# Shaping a nanobody against a Fusarium cyanovirin-N domain protein

The target is a cyanovirin-N domain-containing protein from the fungus Fusarium, and the sequence here may be a single domain of it. Its site combines loops and strands, with a hydrophobic patch bordered by polar side chains and exposed backbone.

Target sequence: MKTTIFASAAATIIGFTSGTMANHCSWDFYEGPIFRKWLVIGSGVDDIPARCGGFWDGMNNKNFHGACGALTSTNCGKDKNGDMVINFTSLSGCNSGHVESAWWEATKNKFGAIKCK

Starting nanobody (VHH): EVQLLESGGGEVQPGGSLRLSCAASGFTVSKSINSWYRQAPGKQREWVSTIYPSGYLLYAESVKGRFTISRDNAKNTLYLQMSSLRAEDTAVYYCATFRFEPLPNGNLEIRKYWGQGTLVTVKP

Predicted starting complex, target first:
């Protein structure tokens, strides 16, 4: 008989303490397929006001060729749990790569990547 | 003040063509996000097509390859060229524009404006 049951329980406990599930990125269509509404959440982010500024600067990247347009319904700050929370609405030409790139530029990869879905 | 006036609706046989026009005032069509919607009797209004300021175009799957959205910037007018018309295309067609308007907190919000509509009837 193998005692692998111990190892499975220990691995499960370690998996539940992982911080990688704290970062979040999602979007939904808004006004049909015309706009996208985005939610980004970063866990363990320091200097959130500066990271917010960096994120908005990253969204103005000229290499996006205007795909995201002017952003509306914008919000970026710390929530009650201490997480960085970003909300905005973009044109539907704005895709996950644009948002993930702006996150990377804002955070310099210090707090984990986001994967938008 | 924003105004949109649709025209060009009428009766047509199946397989026929019509061009709808939307004359705009109070804003610049080339700088706005402009769309066509339609509402069939007893149904919810549905999105048909959009043209962005960049010139990028979107179409509902039901009209792809049959309808073409365009604009004439000198006339400040939006168009919908409809071809290969079918009975299910019978509806009141509306143009719409989206404007980005500042809130008191300085954020931009999206506001949608509608025209009064033009009726398209595709005969059985």
């Amino acid at each position: 008989m193998k005692t692998t049951i111990f190892a499975s329980a220990a691995a499960t406990i370690i998996g539940f303490t992982s911080g990688t599930m704290a970062n979040h990125c999602s979007w939904d269509f808004y006004e049909g397929p015309i706009f996208r509404k985005w939610l980004v959440i970063g866990s363990g982010v320091d200097d959130i006001p500066a990271r917010c500024g960096g994120f908005w600067d990253g969204m103005n990247n000229k290499n996006f060729h205007g795909a995201c347009g002017a952003l509306t319904s914008t919000n970026c700050g710390k929530d009650k749990n201490g997480d960085m929370v970003i909300n905005f609405t973009s044109l539907s030409g704005c895709n996950s790569g644009h948002v993930e790139s702006a996150w990377w530029e804002a955070t310099k990869n210090k707090f984990g990547a986001i994967k938008c879905k | 003040e924003v105004q949109l006036l649709e025209s060009g609706g009428g009766e047509v046989q199946p397989g026929g063509s019509l061009r709808l026009s939307c004359a705009a005032s109070g804003f610049t069509v080339s700088k706005s996000i402009n769309s066509w919607y339609r509402q069939a009797p007893g149904k919810q209004r549905e999105w048909v097509s959009t043209i962005y300021p960049s010139g990028y175009l979107l179409y509902a799957e039901s009209v792809k390859g049959r309808f073409t959205i365009s604009r004439d910037n000198a006339k400040n007018t939006l168009y919908l060229q409809m071809s290969s018309l079918r009975a299910e295309d019978t509806a009141v067609y509306y143009c719409a524009t989206f404007r980005f308007e500042p809130l008191p907190n300085g954020n931009l919000e999206i506001r949608k404006y509608w025209g009064q509509g033009t009726l398209v009837t595709v005969k059985p």

Every structure and binding outcome here comes from computation, and none has been measured in an experiment. Residues are numbered sequentially along each chain, without an antibody numbering scheme.

At the start, the binder's Ile33, Trp47, Thr50, Tyr52 and Phe98 gather around target Pro33, Ile34 and Phe35. The long CDR3 loop also reaches target Thr72 and Ser73, and its Lys112 forms a salt bridge with target Glu31. Each candidate is built on the running best and compared with it.

## Around the target's Phe35

What happens when CDR1 gives up one carbon, with Ile33→Val? Predicted affinity is higher, and this candidate becomes the running best. Valine rests against target Phe35 just as isoleucine does, so the contacts alone do not explain the gain. Perhaps the shorter branched side chain fits more easily beside the ring.

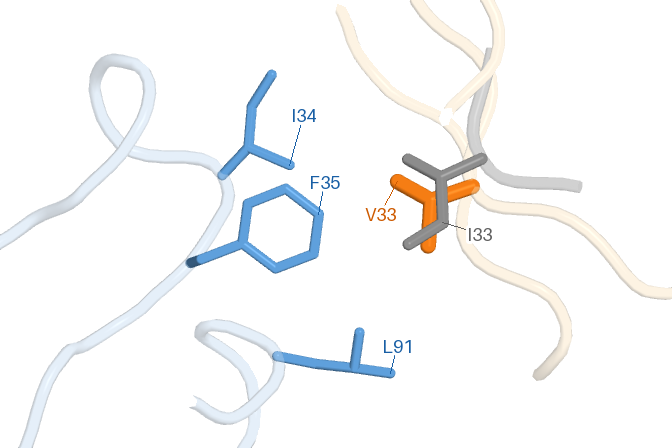
Ile33→Val, with the old side chain in gray, the new one in orange, and target Ile34, Phe35 and Leu91 in blue. Throughout, dashed lines are the polar contacts of just the one model drawn; the text follows the consensus of the predictions, so the two can differ.

What does an added hydroxyl do in CDR3, with Phe98→Tyr? Computed binding stays about the same, and phenylalanine remains. Either ring lies against target Glu31, Ile34 and Phe35. Tyrosine adds a hydrogen bond to that glutamate, while binder Leu58 loses touch with target Pro33. The new bond may only repay the cost of taking polar groups out of water.

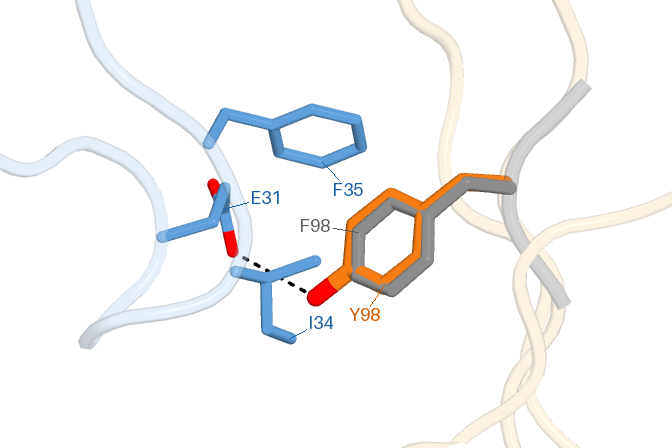
Phe98→Tyr beside target Glu31, Ile34 and Phe35.

How does a polar amide fare further along CDR3, with Ile110→Asn? The modelled interaction gets much weaker. Isoleucine spans target Tyr30, Phe35 and Thr72, whereas asparagine keeps Phe35, hydrogen-bonds to Thr72 and no longer reaches Tyr30. Binder Phe100 also parts from target Phe35, and binder Leu108 from target Thr72. Isoleucine seems to hold together a hydrophobic cluster in a way that the amide cannot.

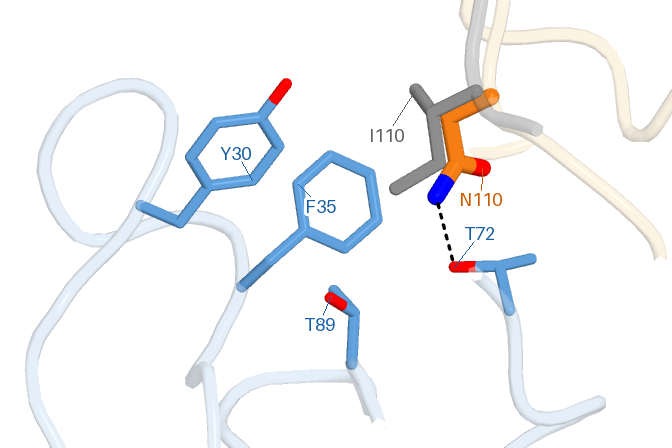
Ile110→Asn among target Tyr30, Phe35, Thr72 and Thr89.

## From the target's Leu91 to its Ser73

What if CDR2 and CDR3 change together, with Tyr52→His + Leu108→Gly? This candidate is predicted to bind more weakly. Histidine preserves tyrosine's hydrogen bond to the backbone of target Ile34 and its contact with Leu91, but leans on target Ser92 in place of Ile34. Glycine gives up leucine's contact with target Thr72 and its backbone bond to Ser73, and neighbouring CDR3 hydrogen bonds go too. Either mutation could be responsible.

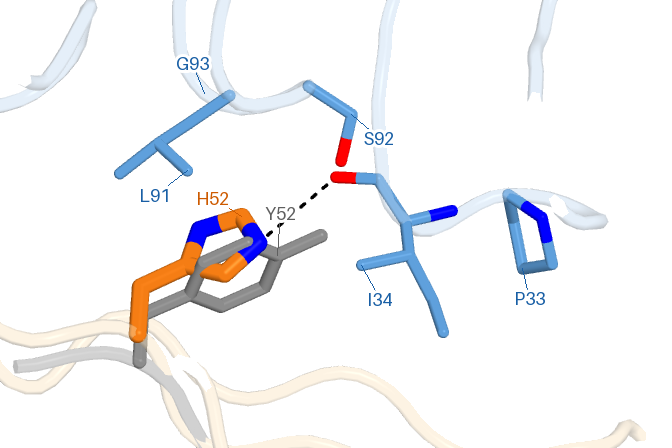
Tyr52→His near target Ile34, Leu91 and Ser92.

And an aromatic ring in CDR1, with Val33→Tyr? Computed binding goes down sharply. Valine touches target Phe35, but tyrosine lies on target Leu91 instead, and binder Tyr52 loses its packing against target Ile34 and Leu91. New contacts elsewhere with target Glu31 do not compensate. With valine ahead of isoleucine and tyrosine far behind valine, this position appears short of room.

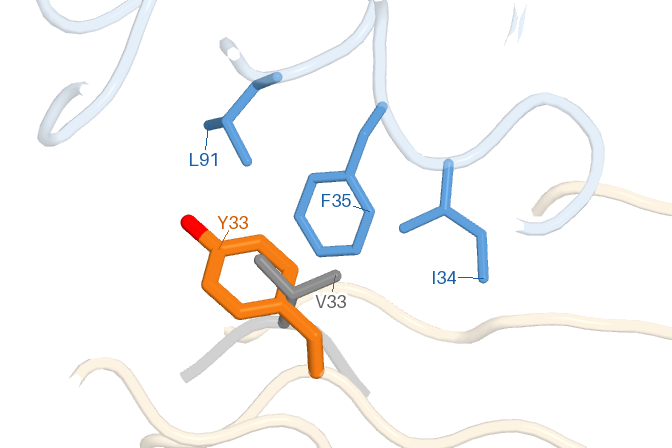
Val33→Tyr next to target Ile34, Phe35 and Leu91.

What follows from altering CDR3's phenylalanines, with Phe98→Val + Phe100→Tyr? Predicted affinity is far lower, and the nanobody can no longer be placed reliably on the target. In the running best, Phe98 covers target Glu31, Ile34 and Phe35, while Phe100 meets target Phe35, Ala70 and Thr72. Valine may be too small to fill the first role, but there are no trustworthy new contacts to confirm this or to separate the mutations.

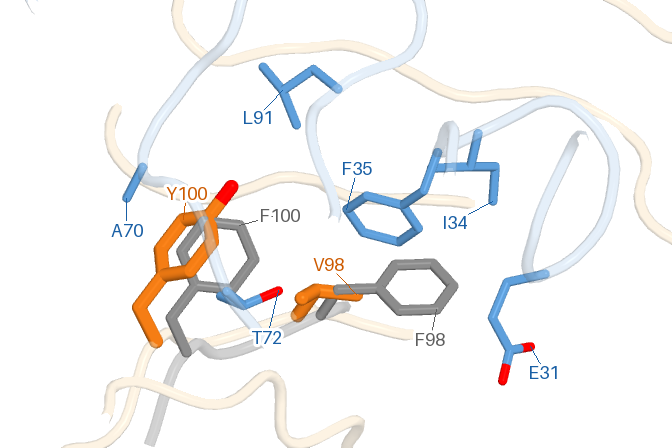
Phe98→Val + Phe100→Tyr with target Glu31, Ile34, Phe35, Ala70 and Thr72.

How does the stretch beside target Ser73 respond to Leu108→Ile + Glu109→Asn? The modelled interaction gets weaker. Isoleucine retains leucine's contact with target Thr72 and its backbone bond to Ser73. Asparagine only grazes that serine, to which glutamate makes a hydrogen bond. Binder Asn107 gains a bond to the serine's backbone, but binder Ile110 leaves target Tyr30. The shorter reach at 109 or the altered branching at 108 could be the cost.

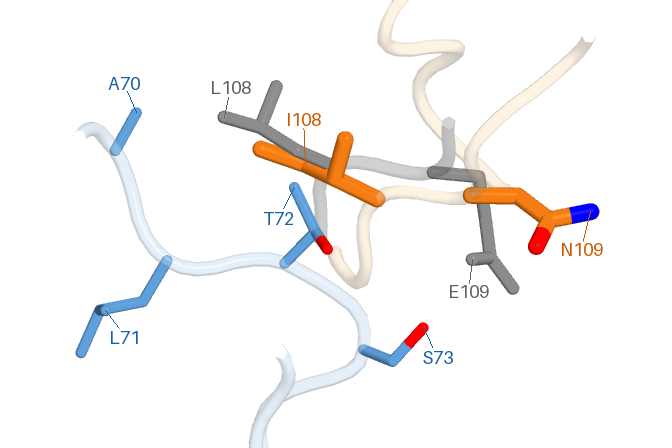
Leu108→Ile + Glu109→Asn along target Ala70, Leu71, Thr72 and Ser73.

## Facing the target's Ile34

What comes of two smaller residues, Ser35→Gly + Phe98→Leu? Computed binding drops steeply, and no dependable bound arrangement emerges. Binder Ser35 only brushes target Ile34, whereas Phe98 sits against target Glu31, Ile34 and Phe35. This again suggests that position 98 needs a ring, although glycine might also loosen the nanobody's own fold.

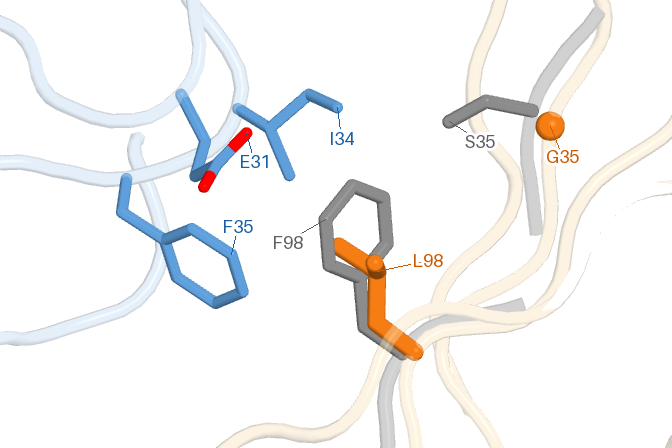
Ser35→Gly + Phe98→Leu opposite target Glu31, Ile34 and Phe35.

What if a tyrosine and a leucine trade places, with Tyr52→Leu + Leu108→Tyr? The candidate is predicted to bind much more weakly. Leu52 still reaches target Leu91 but neither packs against Ile34 nor bonds to its backbone. Tyr108 keeps leucine's contacts with target Thr72 and Ser73, though binder Glu109 loses its bond to that serine. Suspicion falls on position 52, but the pair cannot settle the matter.

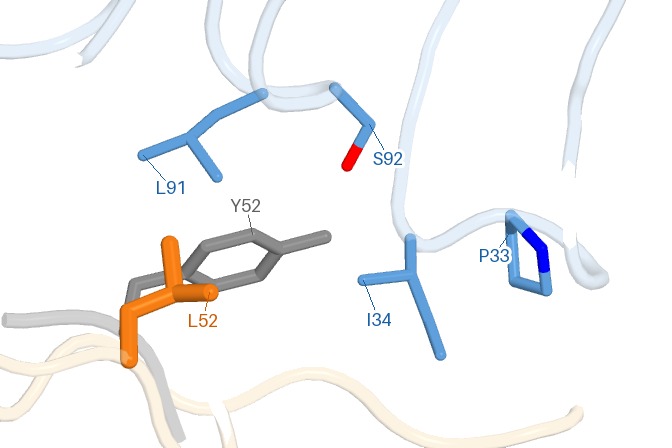
Tyr52→Leu beside target Pro33, Ile34, Leu91 and Ser92.

## The outer parts of CDR3 and CDR2

What does a negative charge in CDR3 bring, with Leu103→Asp? Computed binding goes up, and the mutation joins Val33 in the running best. Neither side chain has a lasting contact with the target, and binder Asn107 actually loses its hydrogen bonding to target Thr74, so the contacts offer no explanation. Aspartate may simply suit a water-facing loop position better than leucine.

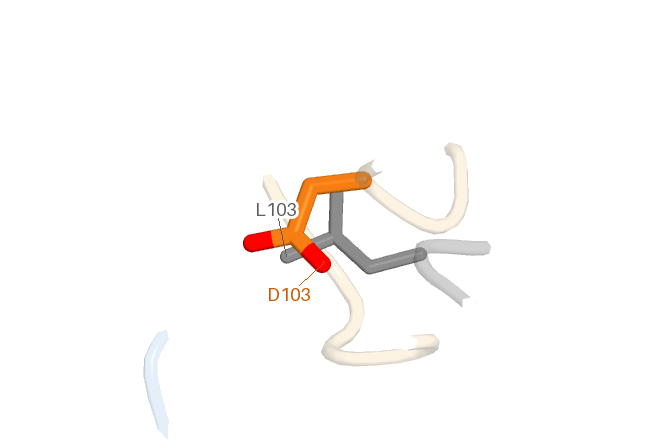
Leu103→Asp, with no target residue near enough to draw.

How do an amide and a proline fare together, in Ser54→Asn + Phe100→Pro? The modelled interaction gets stronger, and both mutations are carried forward. Where serine has no stable partner, Asn54 hydrogen-bonds to the backbone of target His65 and rests on Gly66. Pro100 keeps target Thr72 but gives up phenylalanine's contacts with Phe35 and Ala70, and binder Ile110 leaves target Tyr30. The gain could come from the new bond, from proline stiffening CDR3, or from both.

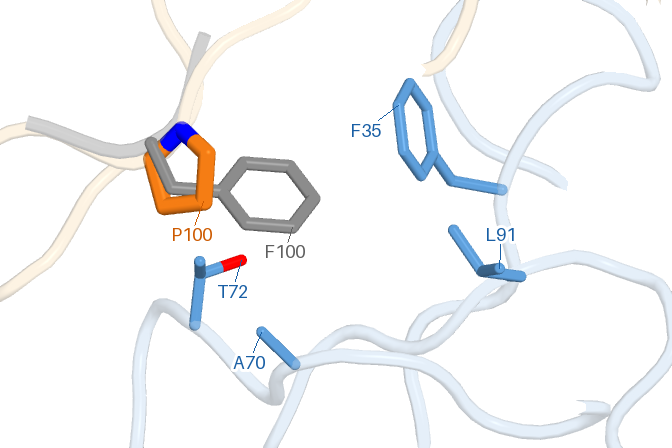
Phe100→Pro near target Phe35, Ala70, Thr72 and Leu91.

## Against the target's Pro33 and Ile34

What does extra hydrophobic bulk do here, with Ser35→Phe + Thr50→Ile? Predicted affinity is much lower. In the running best, the serine and threonine hardly reach target Ile34, and both replacements press against it. However, binder Trp47 and Tyr52 lose their own packing on that residue, and binder Asn54 loses its bond to target His65. The larger side chains seem to crowd out established contacts.

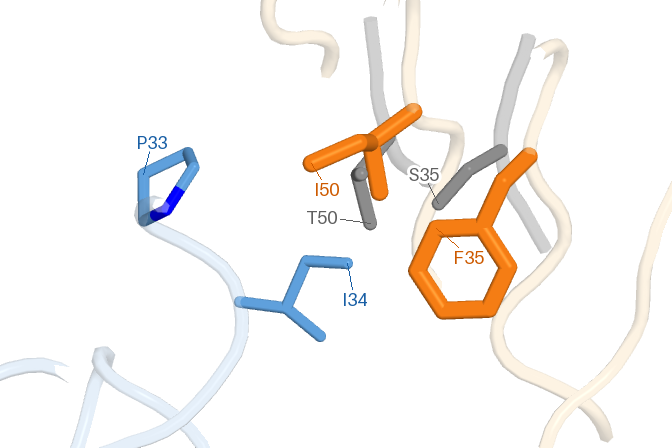
Ser35→Phe + Thr50→Ile facing target Pro33 and Ile34.

And that same phenylalanine in different company, Ser35→Phe + Tyr52→Phe? Again computed binding goes far down. The binder's new Phe35 touches target Ile34, and Phe52 keeps tyrosine's packing on target Ile34 and Leu91 but lacks the hydroxyl for the backbone bond. Binder Val33 separates from target Phe35, and binder Asn54 from target His65 and Gly66. Bulk at binder position 35 is the shared suspect, though the missing hydroxyl may contribute.

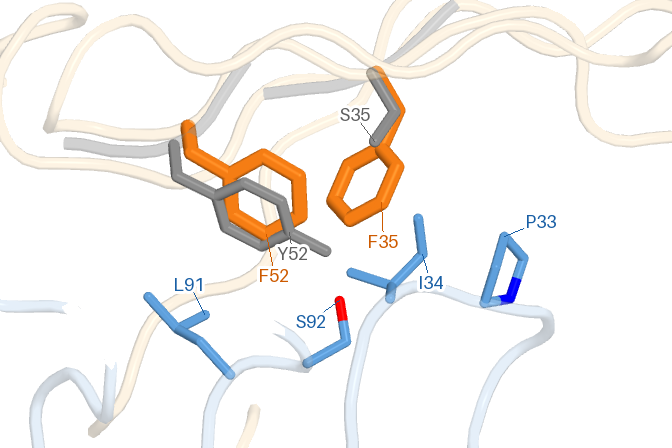
Ser35→Phe + Tyr52→Phe with target Pro33, Ile34, Leu91 and Ser92.

## Along the rim of the site

What about a smaller polar residue in CDR3, with Asn105→Ser? Predicted affinity is essentially unchanged, so asparagine stays. Neither residue holds a steady contact with the target, which is consistent with the swap making little difference.

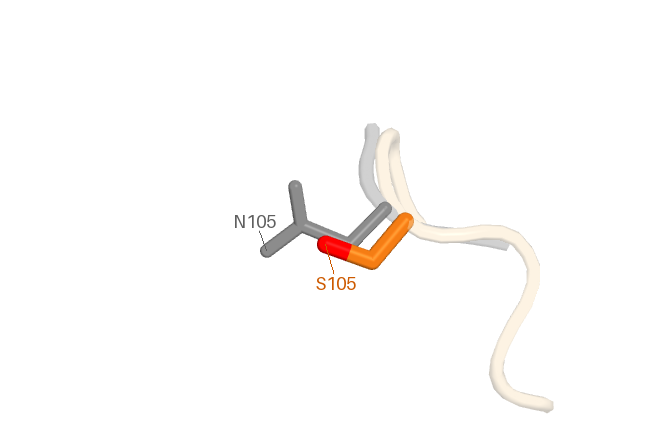
Asn105→Ser, with no target residue close enough to be shown.

How does CDR2 take Tyr52→Val + Asn54→Arg? The nanobody is predicted to bind more weakly. Valine keeps target Leu91 but loses tyrosine's packing and hydrogen bond at Ile34. Arginine still lies on target Gly66, without asparagine's bond to the His65 backbone. Binder Tyr56 picks up packing and a backbone bond at target Gly93, apparently too little to offset the losses.

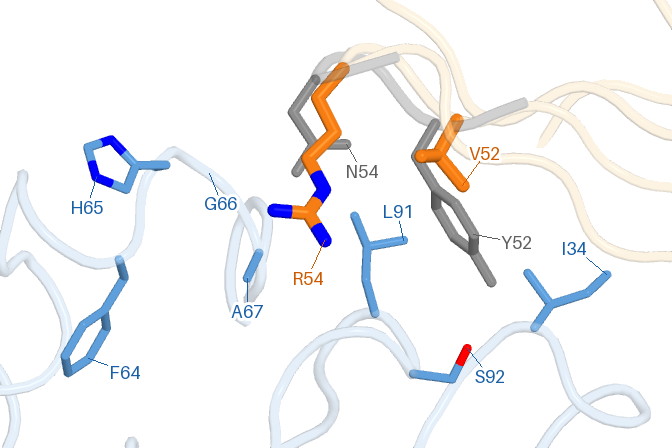
Tyr52→Val + Asn54→Arg near target Ile34, His65, Gly66 and Leu91.

Where does Pro100→Met + Glu109→His lead? The modelled interaction holds about level, and the running best stands. Methionine adds target Ala70 to proline's contact with Thr72, while histidine reproduces glutamate's packing and hydrogen bond at target Ser73. Both positions look tolerant, although opposing effects could be cancelling.

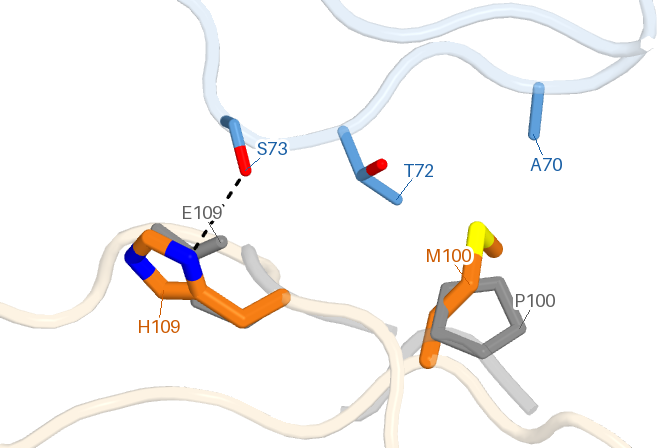
Pro100→Met + Glu109→His beside target Ala70, Thr72 and Ser73.

## The flanks of the hydrophobic patch

What does moving a branch point do in CDR2, with Leu58→Ile? Computed binding scarcely moves, and leucine is retained. Either isomer rests on target Pro33, suggesting that the exact shape of this hydrophobic side chain matters little. Binder Pro100 slips off target Thr72 without an evident penalty.

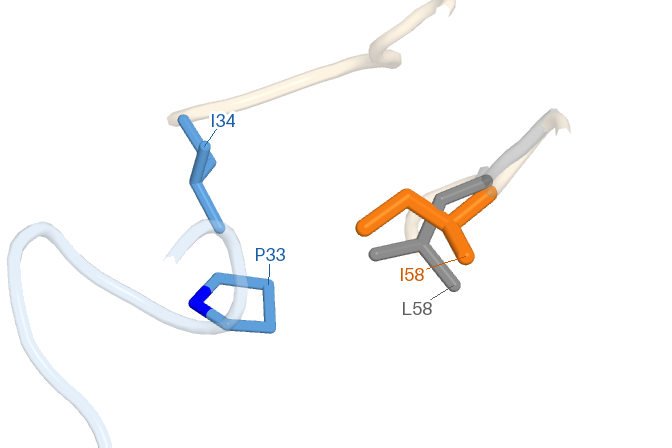
Leu58→Ile next to target Pro33 and Ile34.

And a small hydrophobic residue in CDR1, with Ser35→Val? Predicted affinity is about the same, so serine stays. Valine turns serine's glancing touch on target Ile34 into fuller packing, while binder Pro100 loses target Thr72. There seems to be room for a modest side chain here, but no net reward for it.

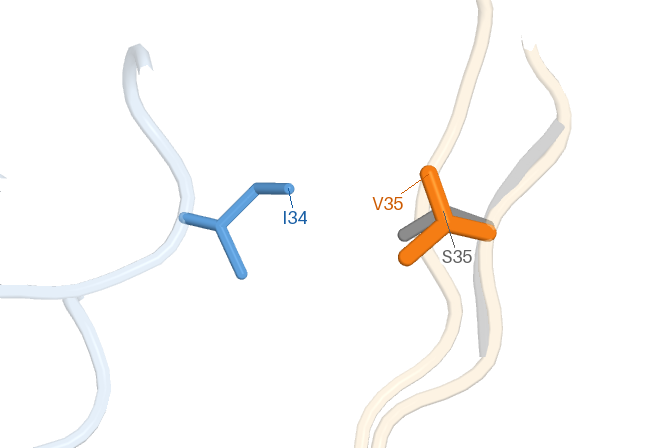
Ser35→Val facing target Ile34.

## The whole interface

The overall best design carries Ile33→Val + Ser54→Asn + Phe100→Pro + Leu103→Asp. It is predicted to bind far more tightly than the starting nanobody, and its interface is modelled with confidence.

Final sequence: EVQLLESGGGEVQPGGSLRLSCAASGFTVSKSVNSWYRQAPGKQREWVSTIYPNGYLLYAESVKGRFTISRDNAKNTLYLQMSSLRAEDTAVYYCATFRPEPDPNGNLEIRKYWGQGTLVTVKP

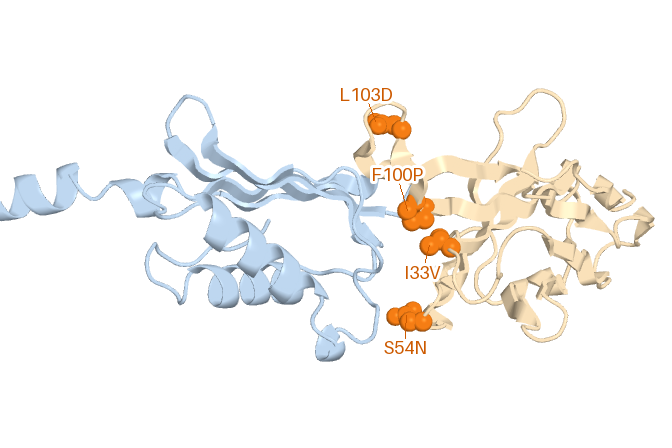
The final complex, with the target in pale blue, the binder in pale orange and the side chains that differ from the start as orange spheres.

So what does this target want from a binder? The predictions favor a closely fitted hydrophobic cover over its Pro33, Ile34 and Phe35. On the binder, that means a compact valine at 33, Trp47, an aliphatic residue at 58, an aromatic ring at 98 and a nonpolar Ile110. Tyrosine appears to suit position 52 because it both packs against target Ile34 and bonds to its backbone. The case for needing Tyr52 and a ring at 98 rests on paired mutations.

Around that core, the predictions favor Asn54 bonding to the backbone of target His65, Leu108 pairing its backbone with target Ser73, and a side chain at 109 that can hydrogen-bond to the same serine. Binder Lys112 keeps its salt bridge to target Glu31, though it is never varied. Proline fits at binder position 100 alongside Asn54, and aspartate is preferred to leucine at 103, away from the target.

The predictions argue against large rings at binder position 33 and probably 35, a small polar residue at 110, and new contacts that come at the expense of the packing around target Ile34 and Phe35.